# Mutating a minibinder against ribosomal-protein-alanine N-acetyltransferase

The target is ribosomal-protein-alanine N-acetyltransferase from the Terrabacteria group.

Target sequence: MPEIFDFTTFPTLTSERLVLRAPEPDDAADLFVWRSDPVVQRYNSEPMREVAEAAALIAELRREYADRRAIHWLVTLRDDDRPVGLFGYVGWAPGHHRADVGYDLRRDHWGRGIATEALDLLLRFGFDRMDLNRVEAQTIADNHESVRLLERLGFRRDGLRRSYSLEEDGTYHDGAIYGLLRHEYR

Starting binder sequence: MFLLFRRYRFDRHEARDPEGNDVVLFATRDRDGRLRYYYVDVAGETVEVDPANVRQLDNGRYIIL

Predicted complex (target, then binder):
């Protein structure tokens, strides 16, 4: 049985071309690139207005890890240490063996299979090292790119929250709830 | 996507740091609903501020004690 994760050492994850590593204060300018991009944030949060906001986010993510409450990775390519995405587990309920996953990726790195590869690393870690039974993802139902990604990884839609969120353009959107169970993965 | 990033929404307040410099104070709530305060100091370092050291003045500006 693999060793269960206990926050003692930050678990860097790797694939042939990706390195998923801890967020560091010096990452703020790179994180700001996609967190300030309204195309990337269309189905997410209000775009950031200044690098200081990205610095504050990194501080909060590092604090949550130090408190043993959440874990986030910045995604880099092996030949370039500049991060291009933020992937993580939030809403972790260890006593119920489940967690929610969230992610985004810099726009000029879309369409290259990076999000699929990074999420696969997170899923393997979650099931093997966090002892998860279920990983959940929530997205706006009309976010077809995220829906396709989740379905490609084997997630199934468990439900729909009608008119769940009000977006910046004044329109209401349904929220889709996706789940993936341990025995459904690989 | 994503409930993850909606939770990390920061409110922004004009503030002064303990030395009287103008800064932007970022406020958020963690997963337990607890207020968290951050600012970037003059050296460029992100500083978390104990809420007990944050005061709002009558004009709506904040000071960090």
């Amino acid at each position: 049985m693999p060793e269960i994760f206990d926050f003692t050492t930050f678990p860097t994850l790797t694939s042939e071309r990706l390195v998923l590593r801890a967020p560091e204060p010096d990452d703020a300018a790179d994180l700001f690139v996609w967190r300030s991009d309204p195309v990337v944030q269309r189905y997410n949060s209000e775009p950031m207005r200044e690098v200081a906001e990205a610095a504050a986010l990194i501080a909060e993510l590092r604090r949550e890890y130090a408190d043993r409450r959440a874990i986030h990775w910045l995604v880099t390519l092996r030949d370039d240490d500049r991060p291009v995405g933020l992937f993580g587990y939030v809403g972790w309920a260890p006593g119920h063996h489940r967690a929610d996953v969230g992610y985004d990726l810099r726009r000029d790195h879309w369409g290259r299979g990076i999000a699929t590869e990074a999420l696969d690393l997170l899923l393997r870690f979650g099931f093997d090292r966090m002892d998860l039974n279920r990983v959940e993802a929530q997205t706006i139902a009309d976010n077809h790119e995220s829906v396709r990604l989740l379905e490609r990884l084997g997630f199934r839609r468990d439900g729909l929250r009608r008119s769940y969120s009000l977006e910046e353009d004044g329109t209401y959107h349904d929220g889709a709830i996706y789940g993936l169970l341990r025995h459904e993965y690989r | 996507m994503f409930l993850l990033f909606r939770r990390y929404r920061f409110d922004r307040h004009e503030a002064r740091d303990p030395e009287g410099n103008d800064v932007v104070l970022f406020a958020t709530r963690d997963r337990d609903g607890r207020l968290r305060y951050y600012y970037v100091d003059v050296a460029g370092e992100t500083v978390e501020v104990d809420p007990a050291n944050v005061r709002q003045l009558d004009n709506g500006r904040y000071i960090i004690l």

All structures and binding changes described here are computational predictions, not experimental observations.

## 1. Position 10

The starting design, our first reference, receives leucine in place of Phe10, a strand residue with no reliably modelled contacts. When this mutation is introduced, predicted binding declines, so the reference stays. Neither design settles convincingly on the target, leaving the decline unexplained.

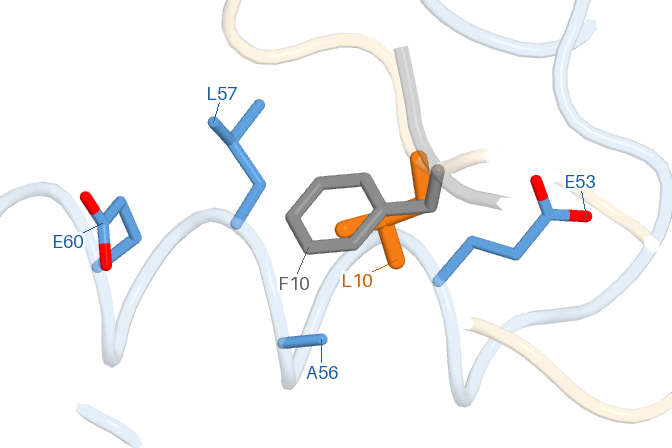
Leucine (orange) in place of Phe10 (gray), with target residues Glu53, Leu57 and Glu60 in blue. Dashes in these pictures mark polar contacts in a single prediction; the discussion ignores those that don't recur across predictions.

## 2. Position 5

Next comes tryptophan in place of Phe5, a loop residue whose partners are equally uncertain. Our model suggests that this barely affects recognition, and it is not kept. The binder still lacks a dependable placement.

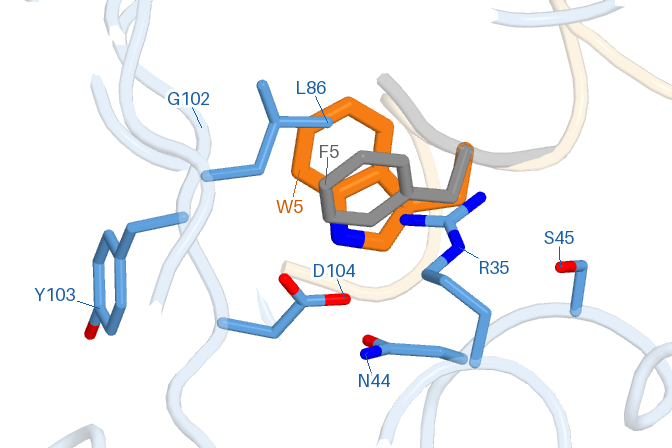
Tryptophan in place of Phe5, with target Arg35, Asn44 and Tyr103.

## 3. Positions 28 and 30

This step puts isoleucine in place of Thr28 and serine in place of Asp30, second-strand residues without established contacts. The pair seems to help predicted binding greatly and gives a new reference.

The binder now has a defined position, with Ile28 against the target's helical Ala56 and Glu60, while Ser30 finds no steady partner. Isoleucine plausibly offers better nonpolar packing, and losing aspartate may ease repulsion from this acidic helix, but the step cannot separate these effects.

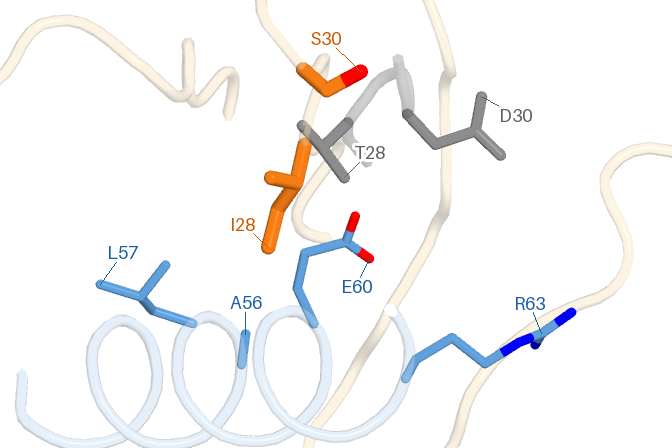
Isoleucine in place of Thr28 and serine in place of Asp30, with target Ala56 and Glu60.

## 4. Positions 26 and 34

We try methionine in place of both Phe26 and Arg34. Phe26 lies against target Glu50, Ala52, Glu53 and Ala56; Arg34 forms a salt bridge with target Glu64 and touches Arg69. When both mutations enter the reference, predicted binding declines, and they are dropped.

Met26 keeps the ring's partners except Glu50, whereas Met34 has no lasting contact. Binder Arg36 also loses its bridge to Glu64, so weaker charge pairing may contribute.

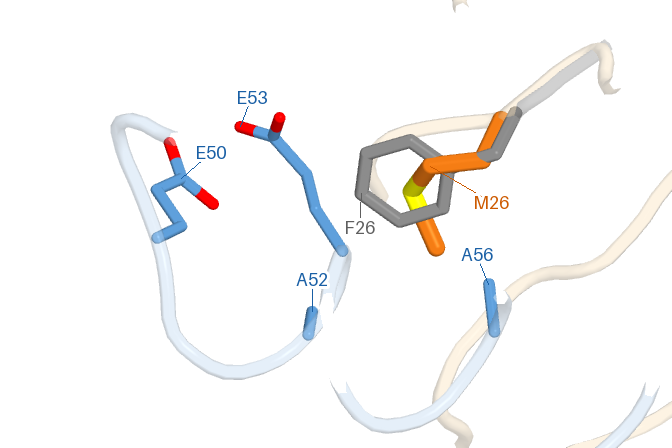
Methionine in place of Phe26, with target Glu50, Ala52, Glu53 and Ala56.

## 5. Position 31

The mutation is phenylalanine in place of Arg31, a loop residue salt-bridged to target Asp100. Our model suggests that it enhances recognition, and it joins the reference.

The ring rests on target Val90, Gly91 and Asp100, and binder Tyr8 now reaches Val90 too. Covering this partly nonpolar patch probably outweighs the salt bridge, since charge pairs exposed to water often contribute little.

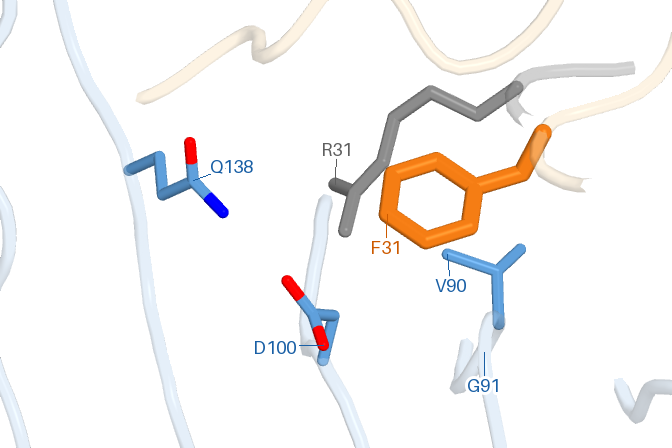
Phenylalanine in place of Arg31, with target Val90, Gly91 and Asp100.

## 6. Positions 8 and 36

Here we put serine in place of Tyr8 and lysine in place of Arg36. Tyr8 nestles among target Leu57, Glu60, Leu61, Glu64, His72 and Val90, hydrogen-bonding to Glu64; Arg36 pairs with target Glu60 and Asp67. The combination seems to hurt predicted binding severely and is discarded.

No reliable complex remains. Serine probably cannot fill the ring's space, and lysine keeps the charge but lacks arginine's broad hydrogen-bonding group. Either loss could be responsible.

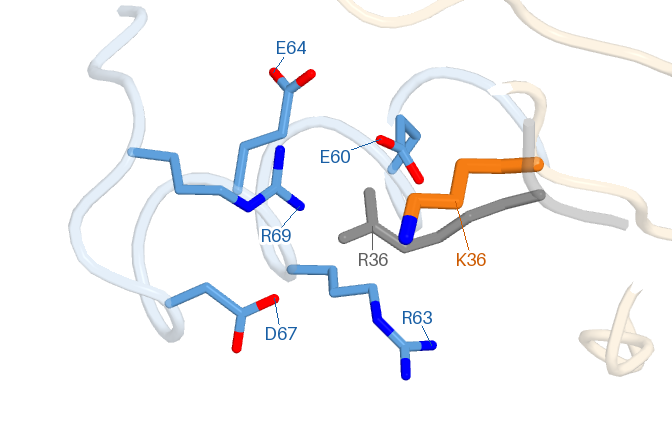
Lysine in place of Arg36, with target Glu60, Glu64 and Asp67.

## 7. Positions 4 and 26

This step tests phenylalanine in place of Leu4, which touches target Tyr103 and Asp104, and tyrosine in place of Phe26, which covers target Glu50, Ala52, Glu53 and Ala56. When they are introduced, predicted binding holds steady, and the reference stands.

Phe4 meets target Gly102 and makes a backbone hydrogen bond with Asn44, while Tyr26 hydrogen-bonds to target Glu50. These contacts may simply replace others of similar worth.

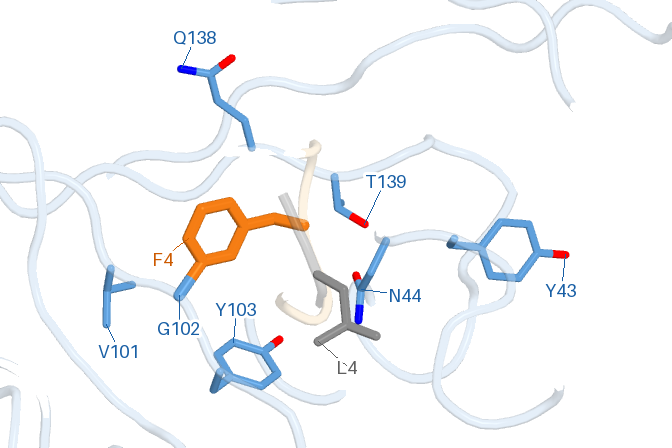
Phenylalanine in place of Leu4, with target Asn44, Gly102 and Tyr103.

## 8. Positions 5 and 10

We introduce glutamine in place of Phe5, which contacts target Gln138, and methionine in place of Phe10, which contacts target Met48, Glu53 and Leu57. Our model suggests that the pair enhances recognition, and both are carried forward.

Gln5 only grazes target Arg35 and Asn44. Met10 retains Glu53 and Leu57, and binder Arg12 gains a salt bridge to Glu53. That bridge may help, but the contacts do not clearly explain the gain.

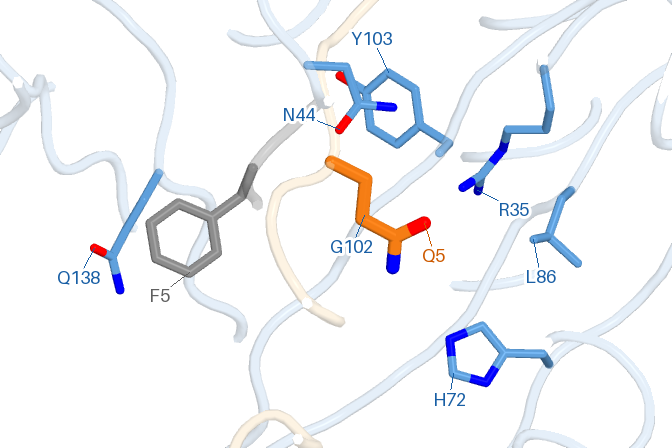
Glutamine in place of Phe5, with target Arg35, Asn44 and Gln138.

## 9. Positions 2, 3, 5 and 36

This variant has valine in place of Phe2, phenylalanine in place of Leu3, histidine in place of Gln5 and leucine in place of Arg36. Phe2 touches target Leu105 and Trp110; Leu3 meets Tyr103, Thr139 and Ser146; Gln5 brushes Arg35 and Asn44; and Arg36 bridges Glu60, Glu64 and Asp67.

The set seems to hurt predicted binding badly and is dropped. The binder's placement becomes uncertain. Leucine cannot form arginine's salt bridges, a plausible cause, though the loop mutations may contribute.

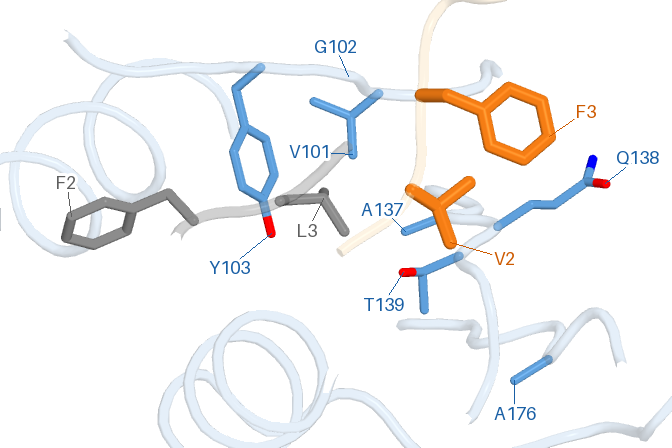
Phenylalanine in place of Leu3 and valine in place of Phe2, overlaid on the earlier pose, with target Tyr103, Gln138 and Thr139.

## 10. Positions 4 and 28

Now we put phenylalanine in place of Leu4 and threonine in place of Ile28. Leu4 skims target Tyr43, Asn44, Tyr103 and Gln138, while Ile28 sits on target Ala56 and Glu60. When both are introduced, predicted binding declines sharply, so neither stays.

The model finds no trustworthy arrangement. Because Phe4 is tolerated in step 7, suspicion falls on the smaller, more polar threonine, although the surrounding sequence differs.

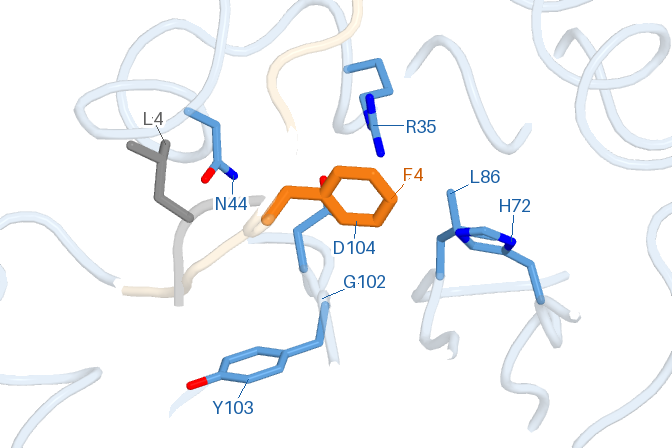
Phenylalanine in place of Leu4, with target Asn44, His72 and Tyr103.

## 11. Position 3

We test aspartate in place of Leu3, which lies against target Tyr103, Thr139 and Ser146. Our model suggests that recognition is essentially unaffected, and the reference is unchanged.

Asp3 contacts target Asn44 instead, while binder Met1 takes over Tyr103. The loop seems able to rearrange and compensate.

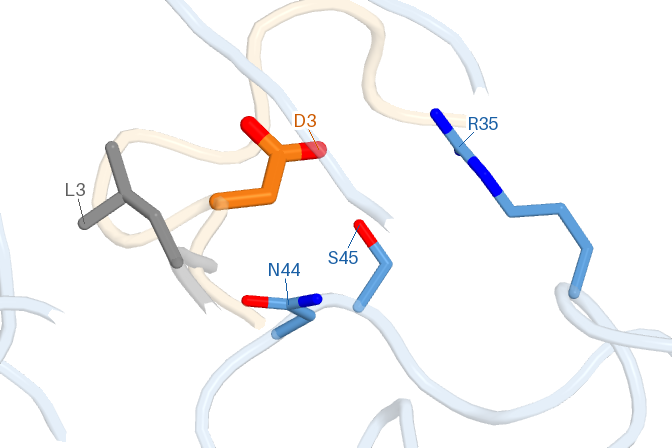
Aspartate in place of Leu3, with the old binder overlaid on the new pose beside target Arg35, Asn44 and Ser45.

## 12. Positions 2, 3, 26 and 36

This step combines leucine in place of Phe2, histidine in place of Leu3, and tryptophan in place of both Phe26 and Arg36. Phe26 covers target Ala52, Glu53 and Ala56; the others have the partners described in step 9. Together they seem to hurt predicted binding greatly and are set aside.

Leu2 touches target Tyr103, His3 touches Asp104, and Trp26 meets Glu50, Glu53 and Ala56. Trp36 leans on target Glu60 and Arg63 without salt bridges, suggesting that bulk cannot replace charge, though its effect is not isolated.

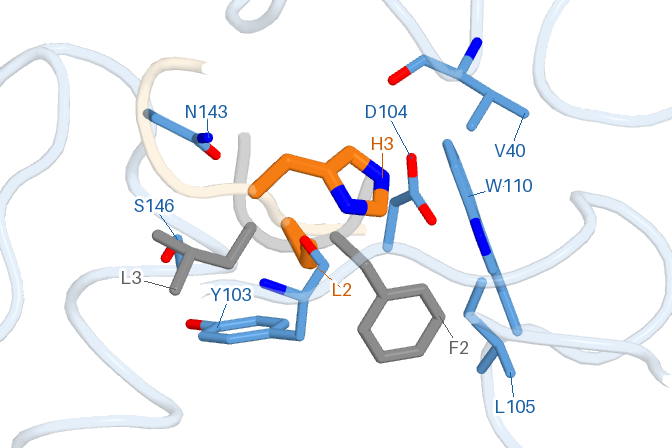
Histidine in place of Leu3 and leucine in place of Phe2, with target Tyr103, Asp104, Leu105 and Trp110.

## 13. Position 26

Tyrosine in place of Phe26 now comes alone, at the contact with target Ala52, Glu53 and Ala56. When it is introduced, predicted binding holds steady, so the reference remains.

Tyr26 preserves that packing and adds a hydrogen bond to target Glu50. The bond may only repay the cost of taking both groups away from water.

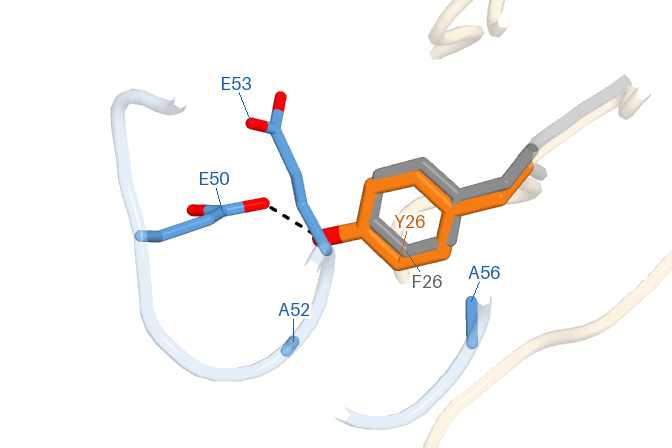
Tyrosine in place of Phe26, with target Glu50, Ala52, Glu53 and Ala56.

## 14. Positions 3 and 26

We try phenylalanine in place of Leu3, beside target Tyr103, Thr139 and Ser146, and isoleucine in place of Phe26, over target Ala52, Glu53 and Ala56. Our model suggests little effect on recognition, and neither is adopted.

Phe3 contacts target Gln138 and Thr139. Ile26 keeps the old ring's partners, hinting that this site needs nonpolar contact more than aromaticity.

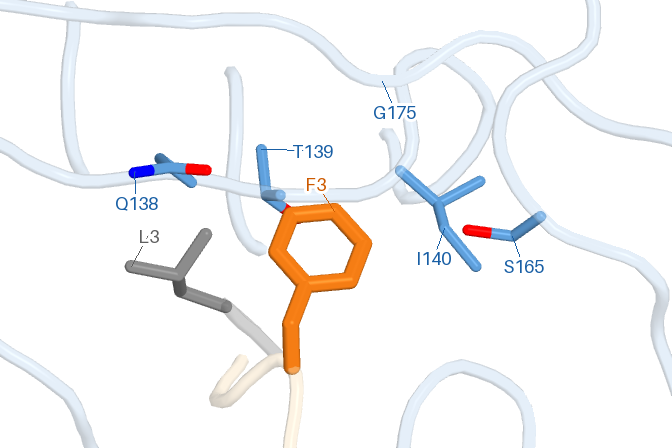
Phenylalanine in place of Leu3, with the old binder overlaid on the new pose beside target Gln138 and Thr139.

## 15. Positions 3, 12, 26 and 46

This variant carries aspartate in place of Leu3, lysine in place of Arg12, tyrosine in place of Phe26 and valine in place of Thr46. Leu3 and Phe26 begin as in step 14. Arg12 bridges target Glu50 and Glu53 but lies near the like-charged Arg49, and Thr46 lightly touches target Ala55, Ala56 and Ala59. The set seems to help predicted binding, and this variant becomes the reference.

The binder shifts. Asp3 meets target Asn44, Lys12 pairs with Glu53, Tyr26 keeps the ring's packing, and Val46 settles on Ala55 and Ala59. Asp3 and Tyr26 each change little alone, so the gain may reflect less repulsion from Arg49, valine's fit against the alanines, or the combination.

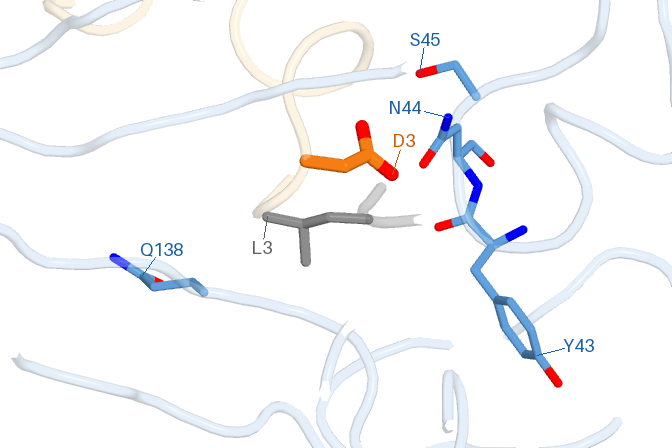
Aspartate in place of Leu3, with the old binder overlaid on the new pose beside target Tyr43, Asn44 and Ser45.

## 16. Positions 3 and 36

We put leucine in place of Asp3, which touches target Asn44, and tyrosine in place of Arg36, which bridges target Glu60, Glu64 and Asp67. When they enter the reference, predicted binding declines steeply, and both are rejected.

The binder moves, bringing Leu3 to target Gln138 and Tyr36 against Glu60, Arg63 and Arg69, while binder Ser30 gains hydrogen bonds. Since leucine and aspartate perform alike in step 11, the missing salt bridges are the likelier cause.

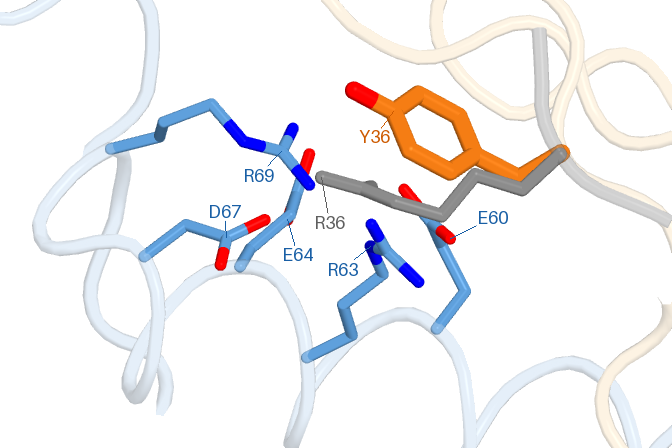
Tyrosine in place of Arg36, with target Glu60, Arg63, Glu64 and Asp67.

## 17. Positions 34 and 36

Here the mutations are asparagine in place of Arg34, which pairs with target Glu64, and leucine in place of Arg36, which pairs with target Glu60, Glu64 and Asp67. They seem to hurt predicted binding severely and are not kept.

No dependable placement survives, probably because neither neutral side chain can complement the acidic patch.

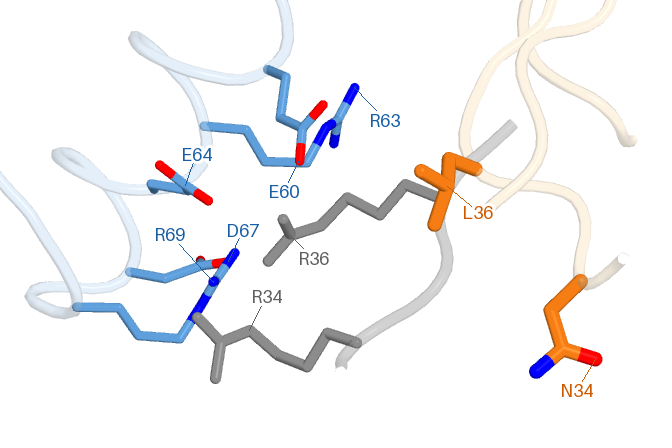
Leucine in place of Arg36 and asparagine in place of Arg34, with target Glu60, Glu64 and Asp67.

## What the predictions favor

The best design comes from step 15. It has a confidently modelled interface and is predicted to bind far better than the start.

Final binder sequence: MFDLQRRYRMDKHEARDPEGNDVVLYAIRSFDGRLRYYYVDVAGEVVEVDPANVRQLDNGRYIIL

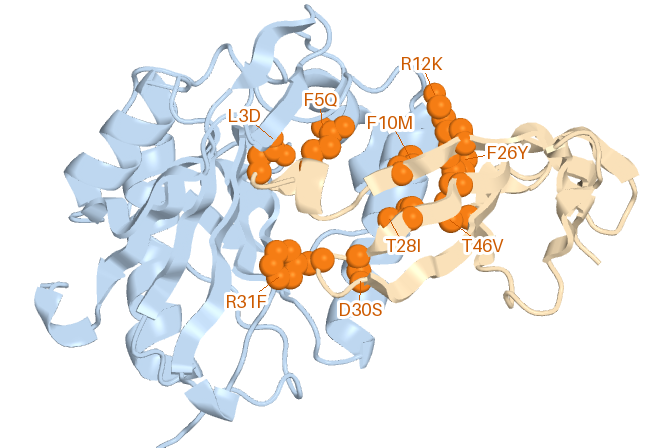
The final complex, with the target pale blue, the binder pale orange and side chains that differ from the start as orange spheres.

The predictions favor a binder that lays nonpolar side chains along the target helix from Ala52 to Asp67 and meets its acidic residues with positive charges. Binder Arg36 appears central, pairing with target Glu60, Glu64 and Asp67, supported by binder Arg34 and Lys12. Arg36 is never mutated alone, but every variant lacking it fares far worse, even one with lysine.

For packing, the model favors isoleucine at binder position 28 and phenylalanine at 31, the latter being the only gain traced to a single mutation. Binder Tyr8 fills a largely nonpolar site, while Met10 and Val46 cover the helix, though their evidence comes from combined mutations. Position 26 accepts phenylalanine, tyrosine or isoleucine, and positions 3 and 4 also tolerate change.

The predictions argue against removing the binder's arginines at 34 and 36, shrinking its Tyr8, or returning position 28 to threonine.